A binding site rich in charged and polar side chains poses a difficult chemical problem: every group that a binder covers gives up water and needs a suitable partner in return. The site studied here, on phosphoglycerate mutase-like protein 1 from rosids, was of this kind, with acidic, basic and amide groups spread largely over loops. Variants of a 69-residue minibinder were compared against it. All structures and binding outcomes came from computational prediction, and none was measured experimentally.

Target sequence: MGSLISLAPAQPQRYQSVVVMRHGERMDNFVESWLSKAARPWDPPLFDDGHSRSFRTGMELRTQLGYPIHRVIVSPFLRCVETASEVASALCAIDENSDAASIEYGLCEMFNNVAIRTPPENKDQWGFKLPEIQSKLQAGTVDPEYEPVFQKLPKWGETSSDARARYERVIHALADKYPSENLLLITHGEGLRATVSTFLNGTKIRKVEYCAYVKLQRQVTPKEDNTFTAGKFDVVSHHGYLLRNDDA

Starting binder sequence: MSEQEKLVEKLLKAKNIREILDDAIGEIEDDIPFWEEVVALLKKEPPTPKVELIIEVLETVIEHAKKDQ

Predicted complex (target, then binder):
Amino acid sequence: MGSLISLAPAQPQRYQSVVVMRHGERMDNFVESWLSKAARPWDPPLFDDGHSRSFRTGMELRTQLGYPIHRVIVSPFLRCVETASEVASALCAIDENSDAASIEYGLCEMFNNVAIRTPPENKDQWGFKLPEIQSKLQAGTVDPEYEPVFQKLPKWGETSSDARARYERVIHALADKYPSENLLLITHGEGLRATVSTFLNGTKIRKVEYCAYVKLQRQVTPKEDNTFTAGKFDVVSHHGYLLRNDDA
Amino acid sequence: MSEQEKLVEKLLKAKNIREILDDAIGEIEDDIPFWEEVVALLKKEPPTPKVELIIEVLETVIEHAKKDQ
Repeated sequence: MGSLISLAPAQPQRYQSVVVMRHGERMDNFVESWLSKAARPWDPPLFDDGHSRSFRTGMELRTQLGYPIHRVIVSPFLRCVETASEVASALCAIDENSDAASIEYGLCEMFNNVAIRTPPENKDQWGFKLPEIQSKLQAGTVDPEYEPVFQKLPKWGETSSDARARYERVIHALADKYPSENLLLITHGEGLRATVSTFLNGTKIRKVEYCAYVKLQRQVTPKEDNTFTAGKFDVVSHHGYLLRNDDA
Repeated sequence: MSEQEKLVEKLLKAKNIREILDDAIGEIEDDIPFWEEVVALLKKEPPTPKVELIIEVLETVIEHAKKDQ
């Protein structure tokens, strides 16, 4: 359990950024026949436009952040993994630094029949196989020492309140686990909605686009005992959604 | 025509209702009476498989939204 923090006296404050992003266009929304033939209909891949949008969003993010993304953490759903692969590729296209990538069950879709219309008949058999999923993230970007915040998939029948609590917990836990790193979290529309509500005083959003994202930022002050203190997260920018009533 | 009637026409004409419904999830939580009227209007339509699917999805979302209040 080693921790590496500056040992200099009186550490200055620094900023930690966490970007939370919705996945790109999903195949089942654009290719009707895909759903009827899929063995795992809850886990569609990206549609072709979703791949293009994910890469383009990564390039946009790279030019607008002004700081590196150190770690990408992603929902195990294939559409999120593919979004992560495209965004990470764009972030590294000119930059020689590797981004570490990891699968996190806390970033899953909301586990109910609102968010997942075609669940498996047996709710213990979702079929996520971590080695296969991780192979779709670029080799050399996988952190073998990553320890997940959530070791299990959410229970079927989550309420919106349950999912919001899960997203809040996982975002805080990941930020606290990597206080010296800027994070990119790739999740689902409800994850993005929950993030904005949690960190912007209950604010609701609408017209959420594929690959929409919100940037969170907080101050972090390392301490000499290899711990840290942190301020509250602020929402500092976003892309691809409107606040309720923005187009009124 | 009411906003609910306009939305019903949009849903009946749509080729990809899943995308429309995916985008609507959060909006239903904020205005349950609006969406209940949309369901009531849909129940006046001929009960085609498409109409029945839309009703089933909307009623499921409304039920969950009520549990969260």

Each mutant was built on the running best, initially the starting design, and compared with it. All substitutions were in the binder.

## Mutant 1: T60→A and H64→E

With T60→A and H64→E, predicted binding weakened. These helix 4 substitutions removed a hydroxyl group and replaced an imidazole ring with a carboxylate. Neither the starting design nor the mutant could be placed reliably on the target, so the loss could not be traced to a contact.

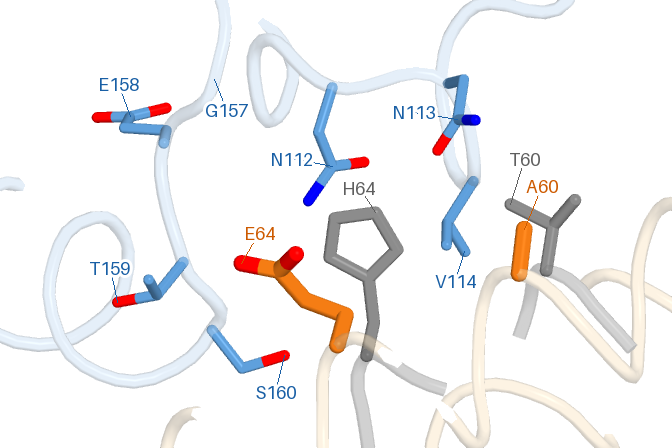
Binder substitutions T60→A and H64→E near target N112, N113, V114 and T159, with old side chains in gray, new ones in orange and target residues in blue. Dashes in these pictures mark polar contacts in a single prediction; the text counts only contacts that most of the models share.

## Mutant 2: E19→I and H64→S

The mutant combining E19→I and H64→S had weaker predicted binding than the running best. Helix 2 exchanged an acid for a hydrophobic branch, and helix 4 a ring for a small hydroxyl. The binding geometry remained uncertain, and the two effects could not be separated.

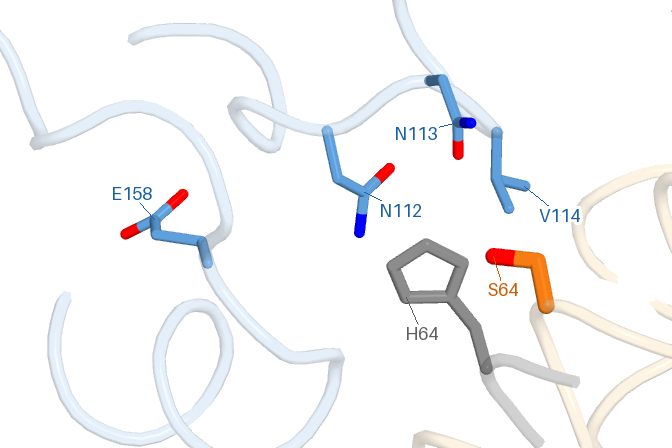
Binder substitution H64→S with target N112, N113, V114 and E158.

## Mutant 3: L21→K and T60→A

The binding prediction for L21→K with T60→A was a loss. A helix 2 leucine became charged while the helix 4 threonine was shortened. Either might have removed useful packing, but no dependable model of the complex supported that inference.

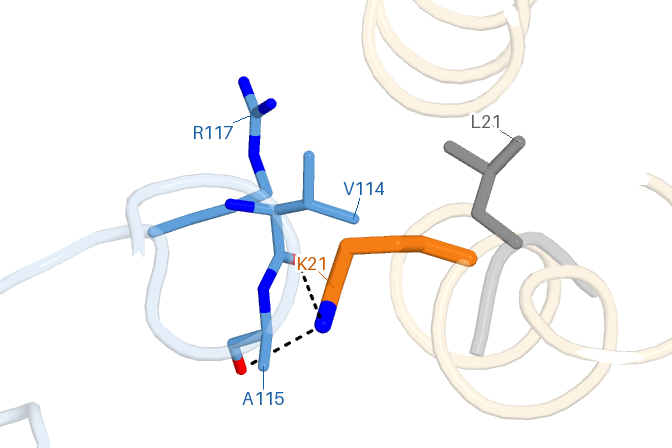
Binder substitution L21→K with target V114, A115 and R117.

## Mutant 4: D23→S

The binder bearing D23→S was predicted to engage the target less tightly than the running best. This single helix 2 substitution suggested that aspartate offered something serine did not, although the uncertain placement identified no partner.

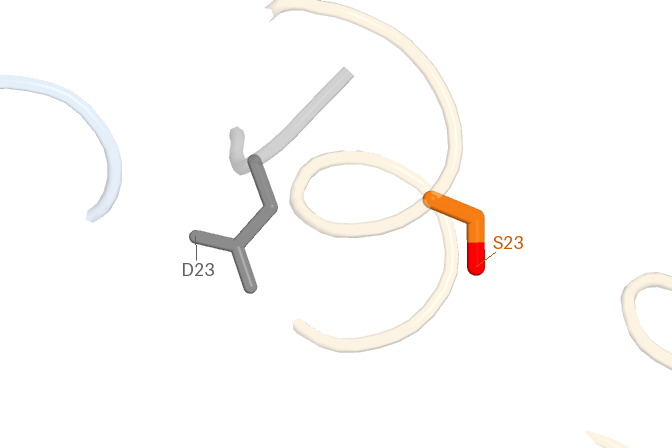
Binder substitution D23→S, with the old binder superimposed on the new pose and no target residue near enough to draw.

## Mutant 5: I17→P

With I17→P, modelled binding held steady. Proline is often tolerated at the beginning of a helix, which may have applied here in helix 2. There were no reliable contacts to interpret, and the substitution was not kept.

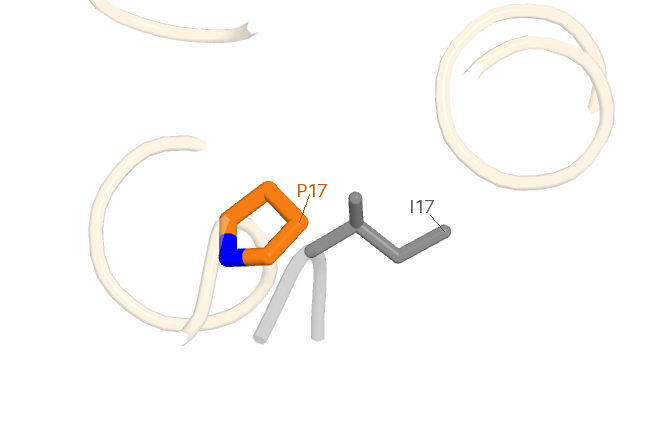
Binder substitution I17→P, with no target residue within drawing range.

## Mutant 6: E19→Q and E56→V

For the mutant carrying E19→Q and E56→V, computed binding was weaker than that of the running best. Helices 2 and 4 each lost a negative charge. With the complex still poorly defined, it was unclear which substitution mattered.

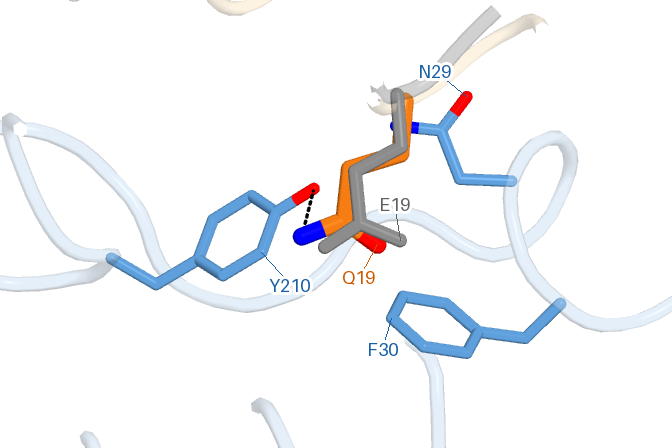
Binder substitution E19→Q with target N29, F30 and Y210.

## Mutant 7: E19→D

The prediction for E19→D was essentially no change in binding. This helix 2 substitution preserved the charge on a side chain one methylene shorter. It did not settle the binder's orientation, and glutamate was retained.

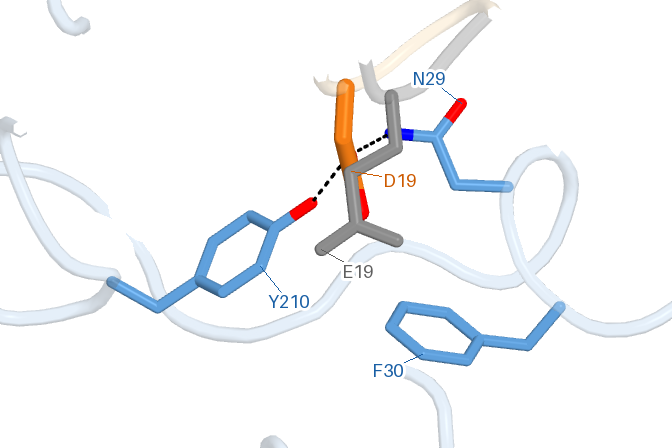
Binder substitution E19→D with target N29, F30 and Y210.

## Mutant 8: E19→Q and D68→Y

The binder bearing E19→Q and D68→Y was expected to hold the target less tightly than the running best. Two acids were again neutralized, this time in helix 2 and at the end of helix 4. No trustworthy interface emerged to explain the loss, and the starting design remained the running best.

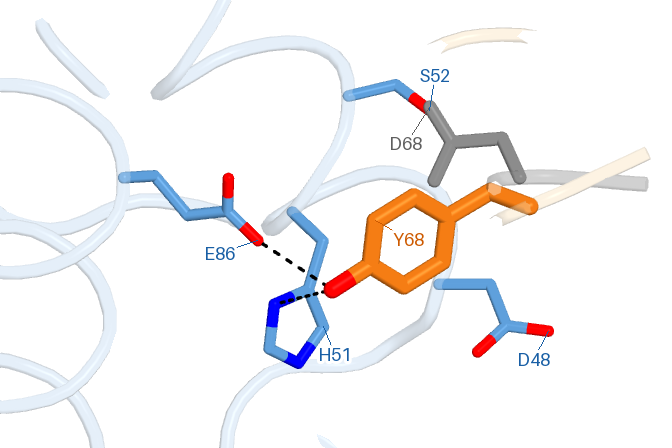
Binder substitution D68→Y with target D48, H51, S52 and E86, the old binder superimposed on the new pose.

## Mutant 9: I28→Y

With I28→Y, predicted binding improved greatly. The binder now adopted a defined position, yet its new helix 2 tyrosine made no persistent contact with the target. Direct contacts therefore did not explain the gain. The aromatic ring may instead have altered the binder's own packing and so the presentation of its other side chains. This mutant became the running best.

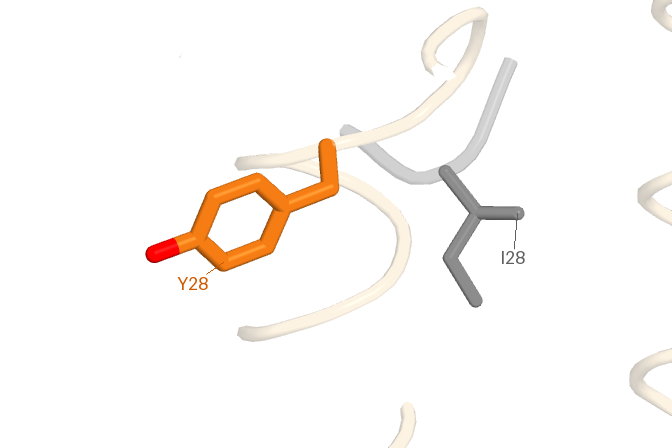
Binder substitution I28→Y, with no target residue near enough to draw.

## Mutant 10: K15→E and D23→Y

The mutant with K15→E and D23→Y showed far weaker predicted binding than the running best. Binder K15, in a loop, had only grazed target E32, whereas glutamate put a like charge beside it. In helix 2, binder D23 had formed a salt bridge with target K207. Tyrosine instead lay against target K207 and V208 and hydrogen-bonded to the V208 backbone.

Elsewhere, binder H64 gained a hydrogen bond to target N112, but binder E29 approached another acid, target E190. Two repulsions and a lost ion pair plausibly outweighed the new contacts, although neither substitution could be blamed alone.

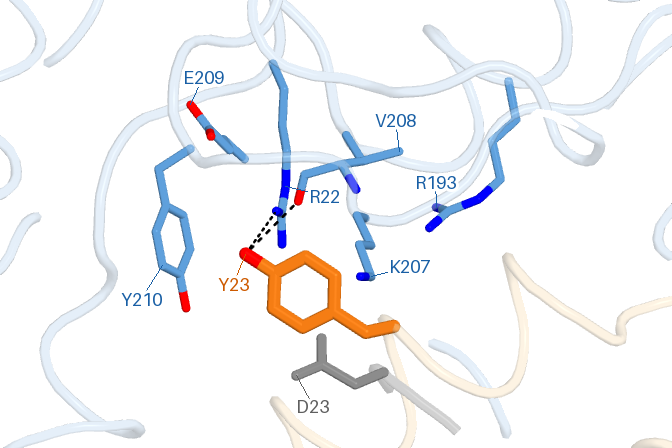
Binder substitution D23→Y with target residues including K207, V208, E209 and Y210.

## Mutant 11: E27→Q

The binding prediction for E27→Q was a gain. In helix 2, binder E27 had rested against target R206, forming a salt bridge, and made a backbone hydrogen bond to target R244. Glutamine gave up both bonds but packed more broadly, across target R206, R244 and N245, and hydrogen-bonded to the N245 backbone.

Both arginines found acidic partners, target R206 pairing with binder D23 and target R244 with binder E29. An amide, which can donate as well as accept hydrogen bonds, may have suited this position because nearby acids could balance the charge. The substitution was carried forward.

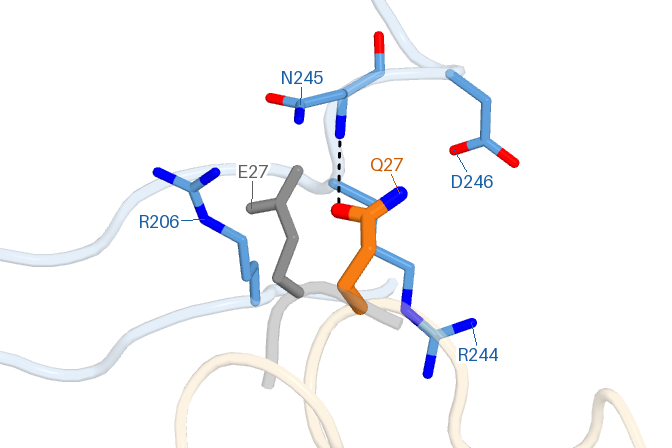
Binder substitution E27→Q with target R206, R244, N245 and D246.

## Mutant 12: D68→S

The binder bearing D68→S was predicted to engage the target less tightly than the running best. Its helix 4 aspartate had hydrogen-bonded to target S161, which the shorter serine scarcely reached. Binder D23 also lost its salt bridge to target R206, and binder Q27 its bond to target N245. New packing appeared, including binder E19 against target Y210, but apparently did not compensate.

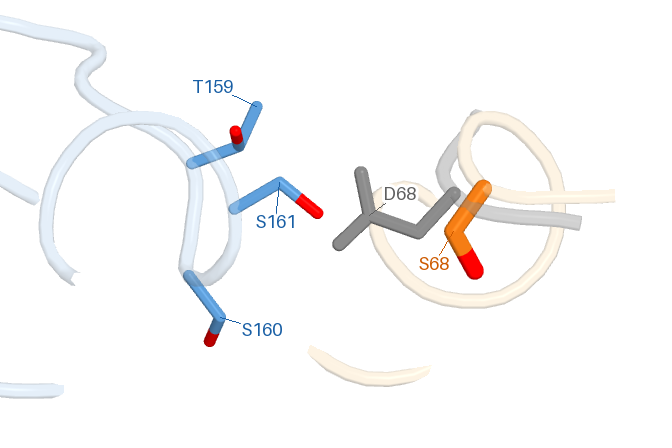
Binder substitution D68→S with target T159, S160 and S161.

## Mutant 13: E3→K

With E3→K, computed binding stayed about level. The helix 1 glutamate had no lasting target contact, and lysine only brushed target D247 and A248. The position was probably too peripheral for charge reversal to matter, and the substitution was not kept.

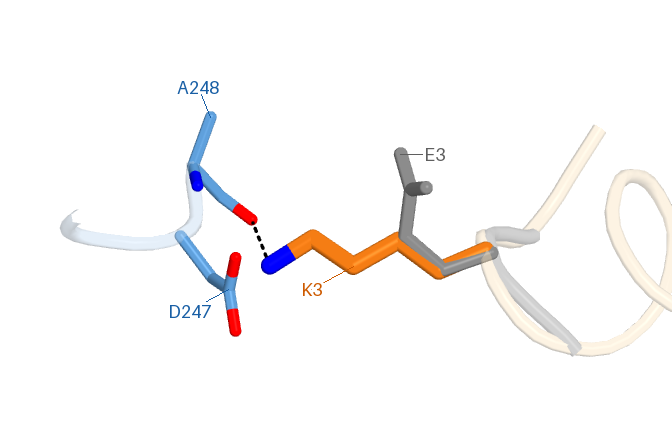
Binder substitution E3→K with target D247 and A248.

## Mutant 14: Q27→T and D68→S

For the mutant pairing Q27→T with D68→S, predicted binding was weaker than that of the running best. Threonine made a backbone hydrogen bond to target R244 but lacked glutamine's broad packing and its bond to target N245. Serine again lost the hydrogen bond to target S161, and binder D23 switched its salt bridge from target R206 to K207. Because D68→S was unfavorable alone, threonine's own effect remained uncertain.

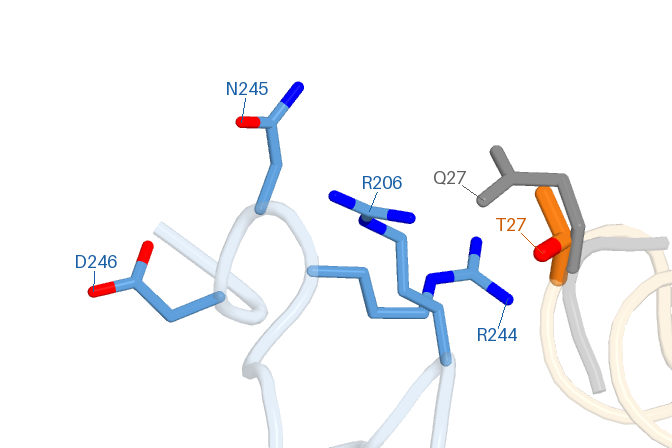
Binder substitution Q27→T with target R206, R244, N245 and D246.

## Mutant 15: R18→N and E56→S

The prediction for R18→N with E56→S was a gain in binding. Binder R18, in helix 2, had formed a salt bridge with target D28 and a hydrogen bond with N29, but lay close to the like charges of target R26 and R117. Neutral asparagine still bonded to target N29 and added side-chain and backbone hydrogen bonds to R117. In helix 4, binder E56 had made only marginal contact with target N113, whereas serine bonded to it through both side chain and backbone.

Binder N16 also moved its hydrogen bond from the backbone of target N29 to that of D28, and binder E19 settled against target Y210, while binder D23 lost its pairing with target R206. Relief of repulsion and closer polar contacts were both plausible causes, and neither substitution was isolated. Both were retained.

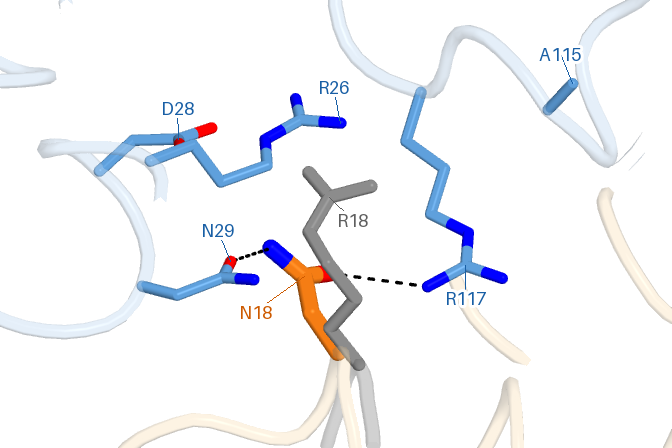
Binder substitution R18→N with target R26, D28, N29, A115 and R117.

## The best design and its interface

Mutant 15 was the best overall. It carried R18→N, E27→Q, I28→Y and E56→S, and its predicted binding was far stronger than that of the starting design.

Final binder sequence: MSEQEKLVEKLLKAKNINEILDDAIGQYEDDIPFWEEVVALLKKEPPTPKVELIISVLETVIEHAKKDQ

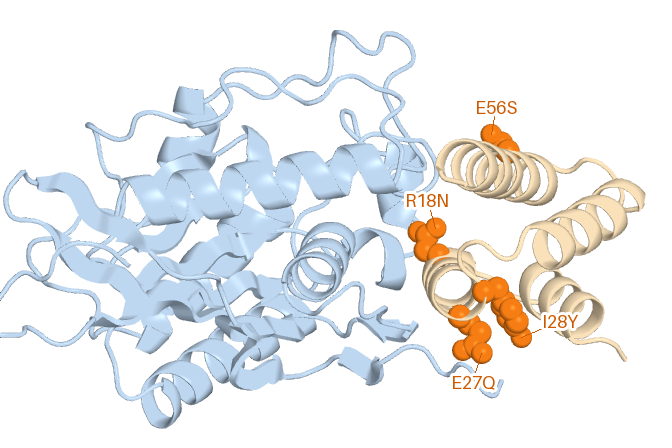
The whole final complex, with the target in pale blue, the binder in pale orange and side chains that differ from the start as orange spheres.

The predictions favored an interface carried by helices 2 and 4. Target R117 was a focal point, receiving hydrogen bonds from binder N18, a salt bridge from D22, and hydrophobic packing from L21 and V57. Binder N16 and E19 added hydrogen bonds to target D28 and Y210, respectively, while binder Q27 lay against target R206 and binder E29 against target R244. Along helix 4, binder S56 and T60 bonded to target N113, and binder V57, T60 and V61 covered target V114. Binder H64 rested on target N112 and T159, and binder D68 reached target S161.

The favored side chains were thus neutral amides at 18 and 27, small hydroxyls at 56 and 60, aliphatic groups at 21, 57 and 61, and acids at 19, 22 and 68. Single substitutions supported the choices at 27 and 68, while the others rested on combined substitutions or modelled contacts. The predictions also preferred aspartate to serine at 23 and strongly preferred tyrosine to isoleucine at 28, although neither position held a steady contact in the final complex. They argued against shortening binder D68 to serine and, more tentatively, against placing positive charge beside target R26 and R117 or negative charge beside target E32 and E190.